# Tuning a minibinder against a pectinesterase inhibitor domain

The target is a pectinesterase inhibitor domain-containing protein from Solanoideae. Its site is a mostly helical surface where leucines lie among charged and polar side chains.

Target sequence: MENKGLFFLLLLIFCYMKNSNGDQIDDICKKNLDPNLCANSLRKDPKGSSDDFKGLANTILNQCLNNAKENLGQVQKLAPNKCQQICIQQYNLCINTYIPNSVTQLRSDQFTQAIGSILQSGDRALTCEDSCGQSQLSQKNNDFAHLVLVSADVLKTKLQ

Starting binder, 84 residues: MRRPLRRALRLAREVLGAFGPRGRAIAAEVADARDDDDFVDELVELARRSRRAGFEIRAFFIALSAEDYPDVAERFFDLYPEQQ

The two are predicted to dock like this:
């Protein structure tokens, strides 16, 4: 049973190696415009992501997609009017065009294009905000645009 | 015109222009910048005009820092901090 000390040492080494993904997240997020949101977003859904940068970047783009879908759901509950119709159109552009384009461009190592595509999604939410003005949607539009900026900062770290 | 400013102005037209008419107008307003400091100062002033202009200009500087102009982009981030 002399190997119990070695076994515990190997478990500690394994724990350090398992935490290397957390260290990578901290390195990615330390210069982000919102380091806490960056780190929380990258840790939120590891199941579908690999431990490498592209997996982490895919995770945060999927967070943007989920947020856009949630916001579209809230817009669809509003009384029908011109502002609601514009917001539906804008969030559909995020969900069907700009965020999927960013994911595809990320997979193809087109990081500059992926940054451009995800930033377009934020501008769509602010088009919705401009159309409705101050409303119950304002916090949701601004929070989505903020997550988009955080996500673009994540993608940018590969080019630095 | 210095070579780094010429490239920054080209990227302003491409990146801001991709947002549509507002982004193109922003790029046009900054096109007469004389140097990097003037370029950044004009964009900070434009970013303060509206939340959407602030978003588009910050988005541009995120893209610009990815294109090897980190010092110019860092000056913008210092003069126009996020969350404000």
């Amino acid at each position: 049973m002399e190997n119990k000390g070695l076994f515990f040492l190997l478990l500690l080494i394994f724990c350090y190696m398992k935490n290397s993904n957390g260290d990578q997240i901290d390195d990615i997020c330390k210069k982000n415009l919102d380091p806490n949101l960056c780190a929380n977003s990258l840790r939120k859904d590891p199941k579908g992501s690999s431990d490498d940068f592209k997996g982490l970047a895919n995770t945060i783009l999927n967070q943007c997609l989920n947020n856009a879908k949630e916001n579209l759901g809230q817009v669809q509950k509003l009384a029908p009017n011109k502002c609601q119709q514009i917001c539906i159109q804008q969030y559909n552009l995020c969900i069907n065009t700009y965020i999927p384009n960013s994911v595809t461009q990320l997979r193809s190592d087109q990081f500059t294009q992926a940054i451009g595509s995800i930033l377009q999604s934020g501008d769509r939410a602010l088009t919705c905000e401009d159309s409705c003005g101050q409303s119950q949607l304002s916090q949701k539009n601004n929070d989505f645009a903020h997550l988009v900026l955080v996500s673009a900062d994540v993608l940018k770290t590969k080019l630095q | 015109m210095r070579r780094p400013l010429r490239r920054a102005l080209r990227l302003a037209r491409e990146v801001l222009g991709a947002f549509g008419p507002r982004g193109r107008a922003i790029a046009a307003e900054v096109a007469d910048a004389r140097d990097d400091d003037d370029f950044v100062d004009e964009l900070v002033e434009l970013a303060r005009r509206s939340r959407r202009a602030g978003f588009e200009i910050r988005a541009f500087f995120i893209a610009l820092s990815a294109e090897d102009y980190p010092d110019v982009a860092e000056r913008f981030f210092d003069l126009y901090p996020e969350q404000q």

Nothing here has been made or tested, so structures and binding effects alike are predictions.

Initially, the binder's helix 4 lies across the target's Leu119, Asp123, Leu126 and Leu149, with helix 1 near target Gln120. Each variant is built on the best design so far, called the parent. Replacements are always in the binder, and the residues they touch are the target's.

## 1. E56L and D68G

Glu56 in helix 4 presses against the like-charged Asp123, while loop residue Asp68 has no lasting contact. Predicted binding moves upward, and this becomes the parent. Leu56 only grazes Asp123 and Gly68 stays clear, so relief of charge repulsion is a plausible reason.

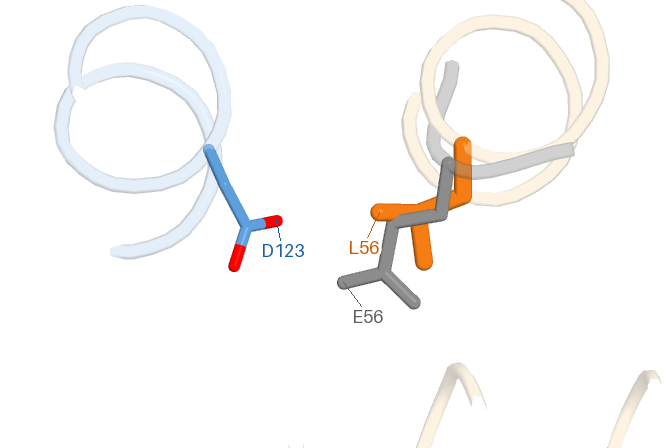
E56L beside target Asp123, with the old side chain gray, the new one orange and target residues blue. Throughout, dashed lines are the polar contacts of just the one model drawn; the text follows the consensus of the predictions, so the two can differ.

## 2. F19Q and R51Y

Phe19 in helix 1 rests on Leu119, Gln120 and Asp123; Arg51 in helix 4 rests on Asn142. Predicted binding is far worse than the parent's. Tyr51 meets Leu126 and Asn142, hydrogen-bonding to the latter's backbone, but Gln19 merely brushes Asp123. The backbone hydrogen bond from binder Ala18 to Gln120 also goes, suggesting that helix 1 loses its footing.

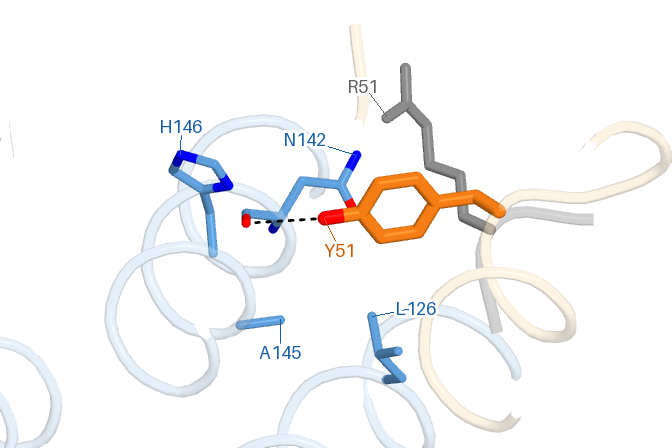
R51Y with target Leu126, Asn142, Ala145 and His146.

## 3. E82F and Q83R

Neither Glu82 nor Gln83, in the tail, has a steady contact in this parent. With these replacements, engagement will likely be enhanced, and both carry forward. Phe82 settles against Leu33, Asp34, His146 and Leu149, while binder Ile62 and Phe77 also reach Leu33. Arg83 stays free, so the new hydrophobic cluster is the likelier cause.

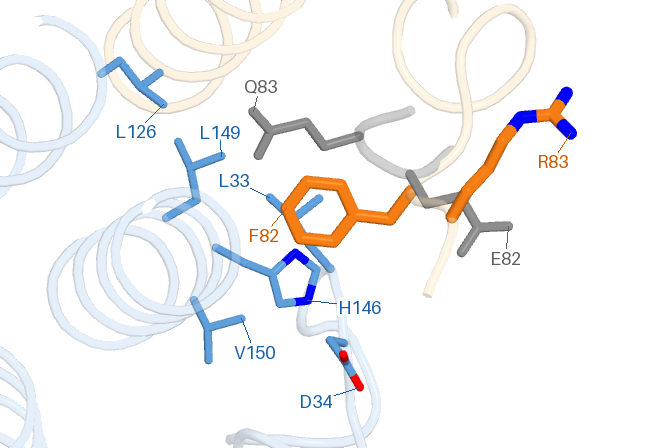
E82F and Q83R near target Leu33, Asp34, His146 and Leu149.

## 4. I62V and F82T

Ile62 in helix 4 touches Leu33, Leu149, Ala152 and Lys156, sharing both leucines with Phe82. The variant badly underperforms the parent in predicted binding. Val62 reaches only Ala152 and Asp153, and Thr82 only Leu33 and His146. Both leave Leu149, probably because they are too small to fill the space.

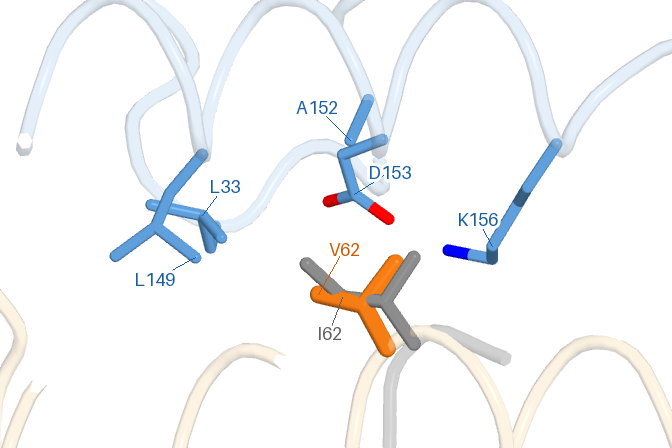
I62V among target Leu33, Leu149, Ala152, Asp153 and Lys156.

## 5. R52Y and F55M

In helix 4, Arg52 forms salt bridges with Asp123 and Asp130 and a hydrogen bond with Thr127. Phe55 nestles among Leu119, Gly122, Asp123, Leu126, Ala145, Val148 and Leu149. The modelled complex seems much more loosely bound, and no reliable binding position emerges. Losing the charge, the ring or both could be responsible.

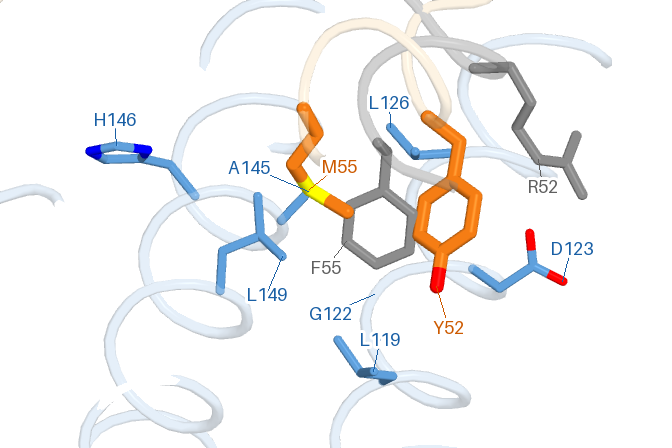
F55M and R52Y near target Leu119, Asp123, Leu126 and Leu149.

## 6. V15F and A63R

Val15 in helix 1 and Ala63 in helix 4 make no persistent contacts. The replacements confer improved predicted binding and join the parent. Phe15 reaches Leu119 and Arg63 reaches Thr112, so the longer side chains apparently widen the interface, though their shares cannot be separated.

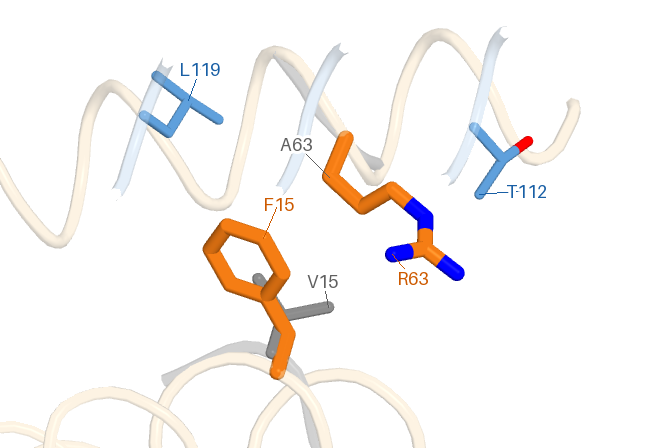
V15F and A63R with target Thr112 and Leu119.

## 7. I62D and S65D

Ile62 still sits against Leu33, Leu149, Ala152 and Lys156, while nearby Ser65 hydrogen-bonds to Gln160. Predicted binding heads downward. Both aspartates form salt bridges with Lys156, but Asp62 gives up the leucines and approaches the like-charged Asp153. The new ion pairs seemingly cannot repay those costs.

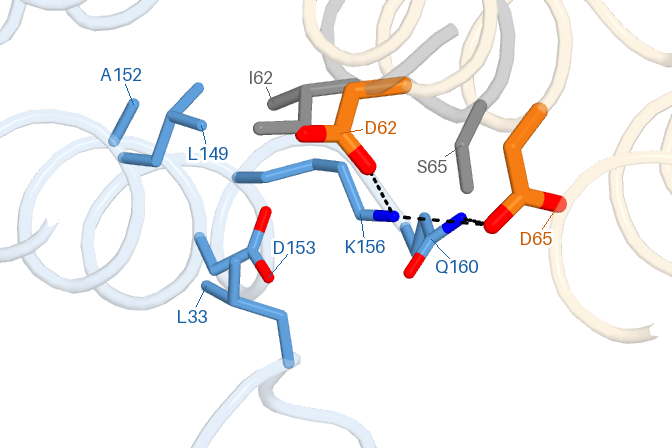
I62D and S65D near target Leu33, Asp153, Lys156 and Gln160.

## 8. R51L and F55L

Here Arg51 pairs with Glu129 and hydrogen-bonds to Asn142, while Phe55 occupies its pocket between Leu119 and Leu149. Against the parent, the prediction is far worse. The binder finds no dependable placement. Leucine may underfill the ring's pocket, although Arg51's polar bonds are sacrificed too.

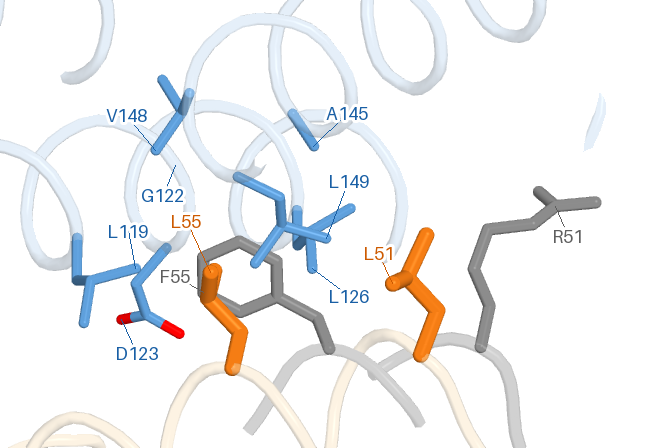
F55L and R51L near target Leu119, Leu126, Ala145 and Leu149.

## 9. F19R and F77S

Phe19 covers Leu119, Gln120 and Asp123, and Phe77 in helix 5 leans on Leu33. If the binder takes on this pair, engagement will likely be impaired. Arg19 gains a salt bridge with Asp123, but Ser77 loses contact and binder Ala18 releases Gln120. One ion pair seems a poor exchange for two rings.

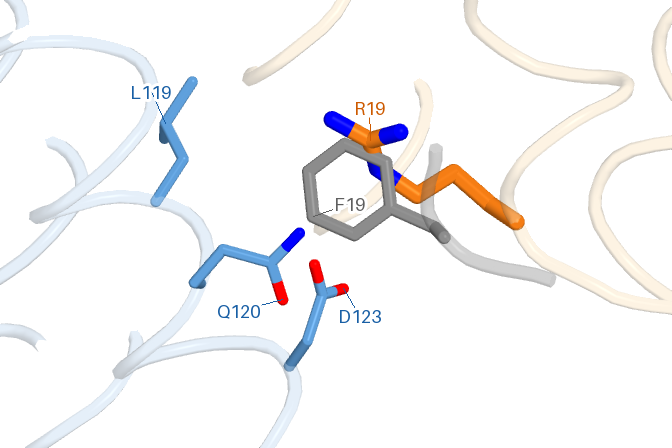
F19R with target Leu119, Gln120 and Asp123.

## 10. F19N and R83Y

Phe19 has the same three partners, and Arg83 just skims Asp34. The variant is predicted to fall far short of the parent. Tyr83 picks up Leu33, His146 and Leu149, yet Asn19 hardly reaches Asp123, and binder Phe15 and Ala18 lose their contacts. Helix 1's losses probably outweigh the tail's gains.

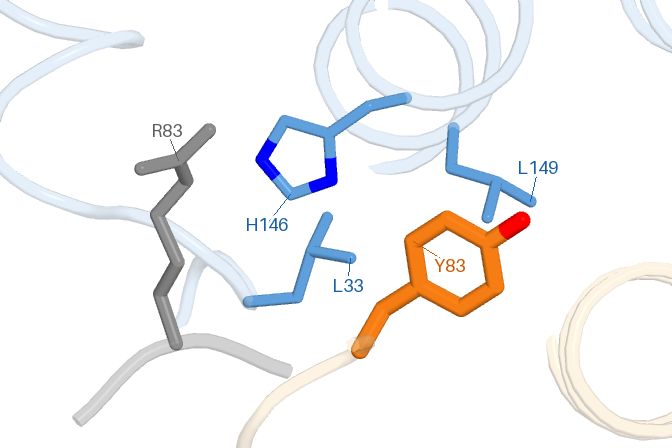
R83Y with target Leu33, His146 and Leu149, the old binder overlaid on the new pose.

## 11. F15Y and R83H

Phe15 lies against Leu119, and Arg83 lightly touches Asp34. The modelled complex seems more tightly bound, making this the new parent. Tyr15 has no steady contact, and His83 only brushes Leu33, Asp34 and His146, which explains little. The gain may be indirect: binder Arg63 now hydrogen-bonds to Thr112's backbone and lies along Ile115 and Leu119.

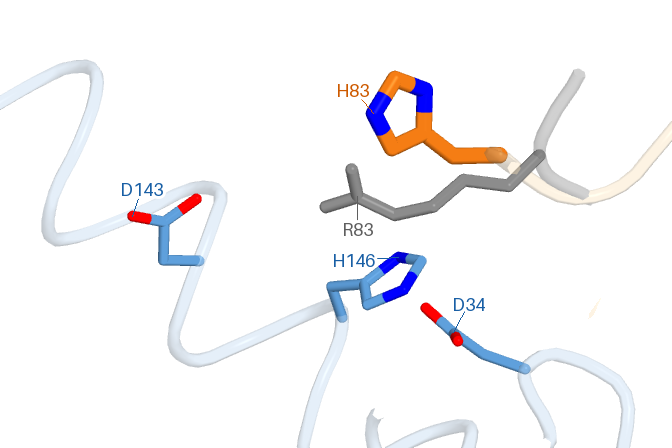
R83H with target Asp34, Asp143 and His146.

## 12. I62E and A66W

Ile62 holds its four contacts, and Ala66, further along helix 4, tucks against Lys156 and Leu159. These replacements greatly diminish predicted binding. The binder shifts: Glu62 keeps only Leu33, Trp66 lands on Pro35, and binder Phe19 leaves Gln120 and Asp123. Charge in a hydrophobic spot, excess bulk or both may displace it.

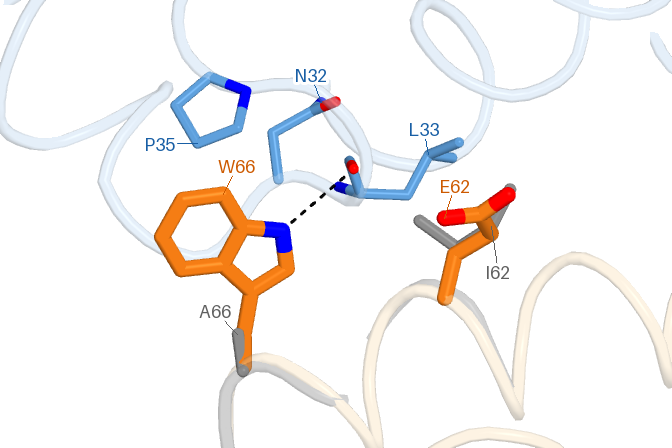
I62E and A66W with target Asn32, Leu33 and Pro35, the old binder overlaid on the new pose.

## 13. F77I and H83K

Phe77 rests on Leu33, while His83 grazes Leu33, Asp34 and His146. Predicted binding drops sharply. Lys83 meets Leu33 and Pro35, but Ile77 and binder Ile62 both lose Leu33. The ring at 77 may help hold that cluster together.

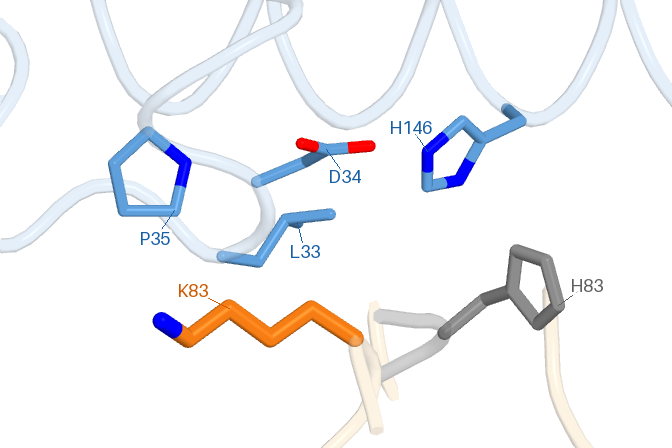
H83K with target Leu33, Asp34, Pro35 and His146.

## 14. R51K and S65G

Arg51 hydrogen-bonds to Asn142, and Ser65 now does so to Lys156. Predicted binding is about equivalent, and the parent stays. Lys51 barely reaches Leu126 and Asn142, and Gly65 makes no lasting contact, so both hydrogen bonds look dispensable.

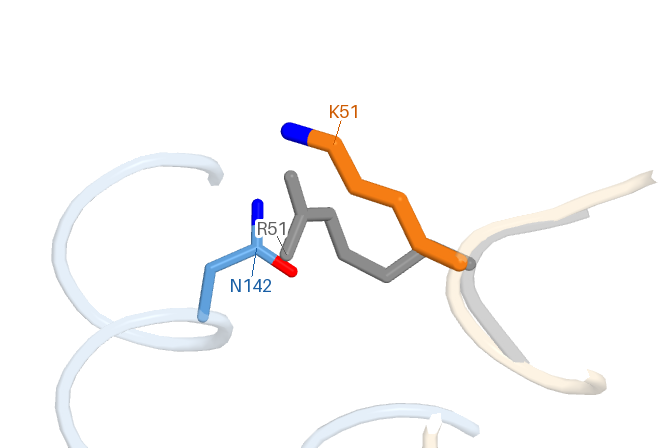
R51K beside target Asn142.

## 15. F19L and R52K

Phe19 sits on Leu119, Gln120 and Asp123, while Arg52 bridges Asp123 and Asp130. With this pair, engagement will likely be severely impaired. Leu19 loses contact, and Lys52 keeps Asp123 and Thr127 but misses Asp130. Though conservative, the replacements apparently lack the breadth of the aromatic ring and the guanidinium group.

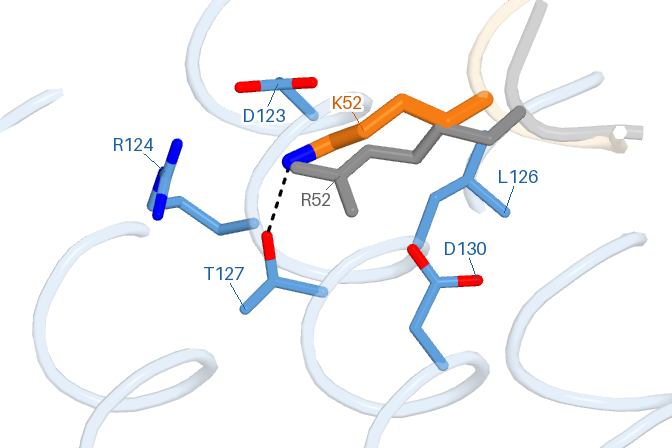
R52K with target Asp123, Arg124, Leu126, Thr127 and Asp130.

## 16. R52V and R58Q

Arg52 engages both aspartates, Leu126 and Thr127; Arg58, also in helix 4, lies on Leu149. The variant trails the parent by a wide predicted margin. Gln58 keeps Leu149, whereas Val52 retains only Leu126, which points to the lost polar bonds at 52.

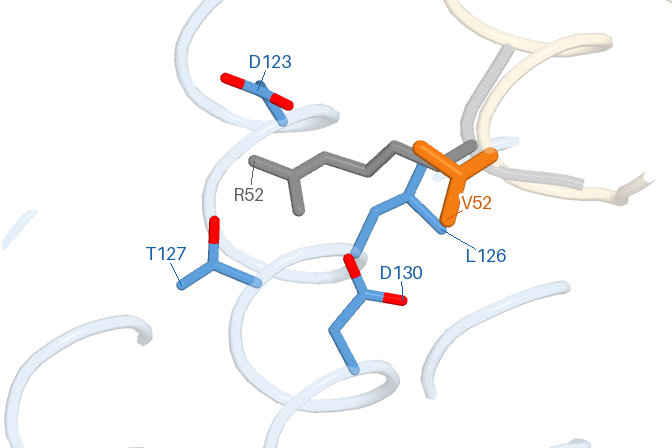
R52V with target Asp123, Leu126, Thr127 and Asp130.

## The resulting design

The best design is variant 11, carrying V15Y, E56L, A63R, D68G, E82F and Q83H relative to the start. Its predicted binding is far better, and its interface is modelled with confidence.

Final sequence: MRRPLRRALRLAREYLGAFGPRGRAIAAEVADARDDDDFVDELVELARRSRRAGFLIRAFFIRLSAEGYPDVAERFFDLYPFHQ

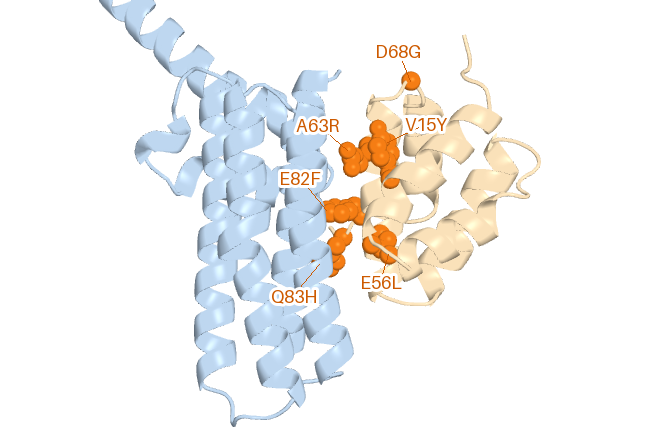
The final complex, with the target pale blue, the binder pale orange and side chains that differ from the start as orange spheres.

## What this target wants

The predictions favor a hydrophobic core with well-placed arginines, although paired replacements leave individual contributions uncertain. Binder Phe55 fills the pocket between target Leu119 and Leu149, and Phe19 covers Leu119 and Gln120. Binder Ile62, Phe77 and Phe82 gather around target Leu33. Arginine suits position 52, spanning target Asp123 and Asp130, and position 63, reaching Thr112. The hydrogen bonds at binder positions 51 and 65 appear negotiable.

The predictions disfavor shrinking the core side chains, trading them for salt bridges, or placing acids at binder positions 56 and 62, beside target Asp123 and Asp153. A small residue at 66 looks the safer choice.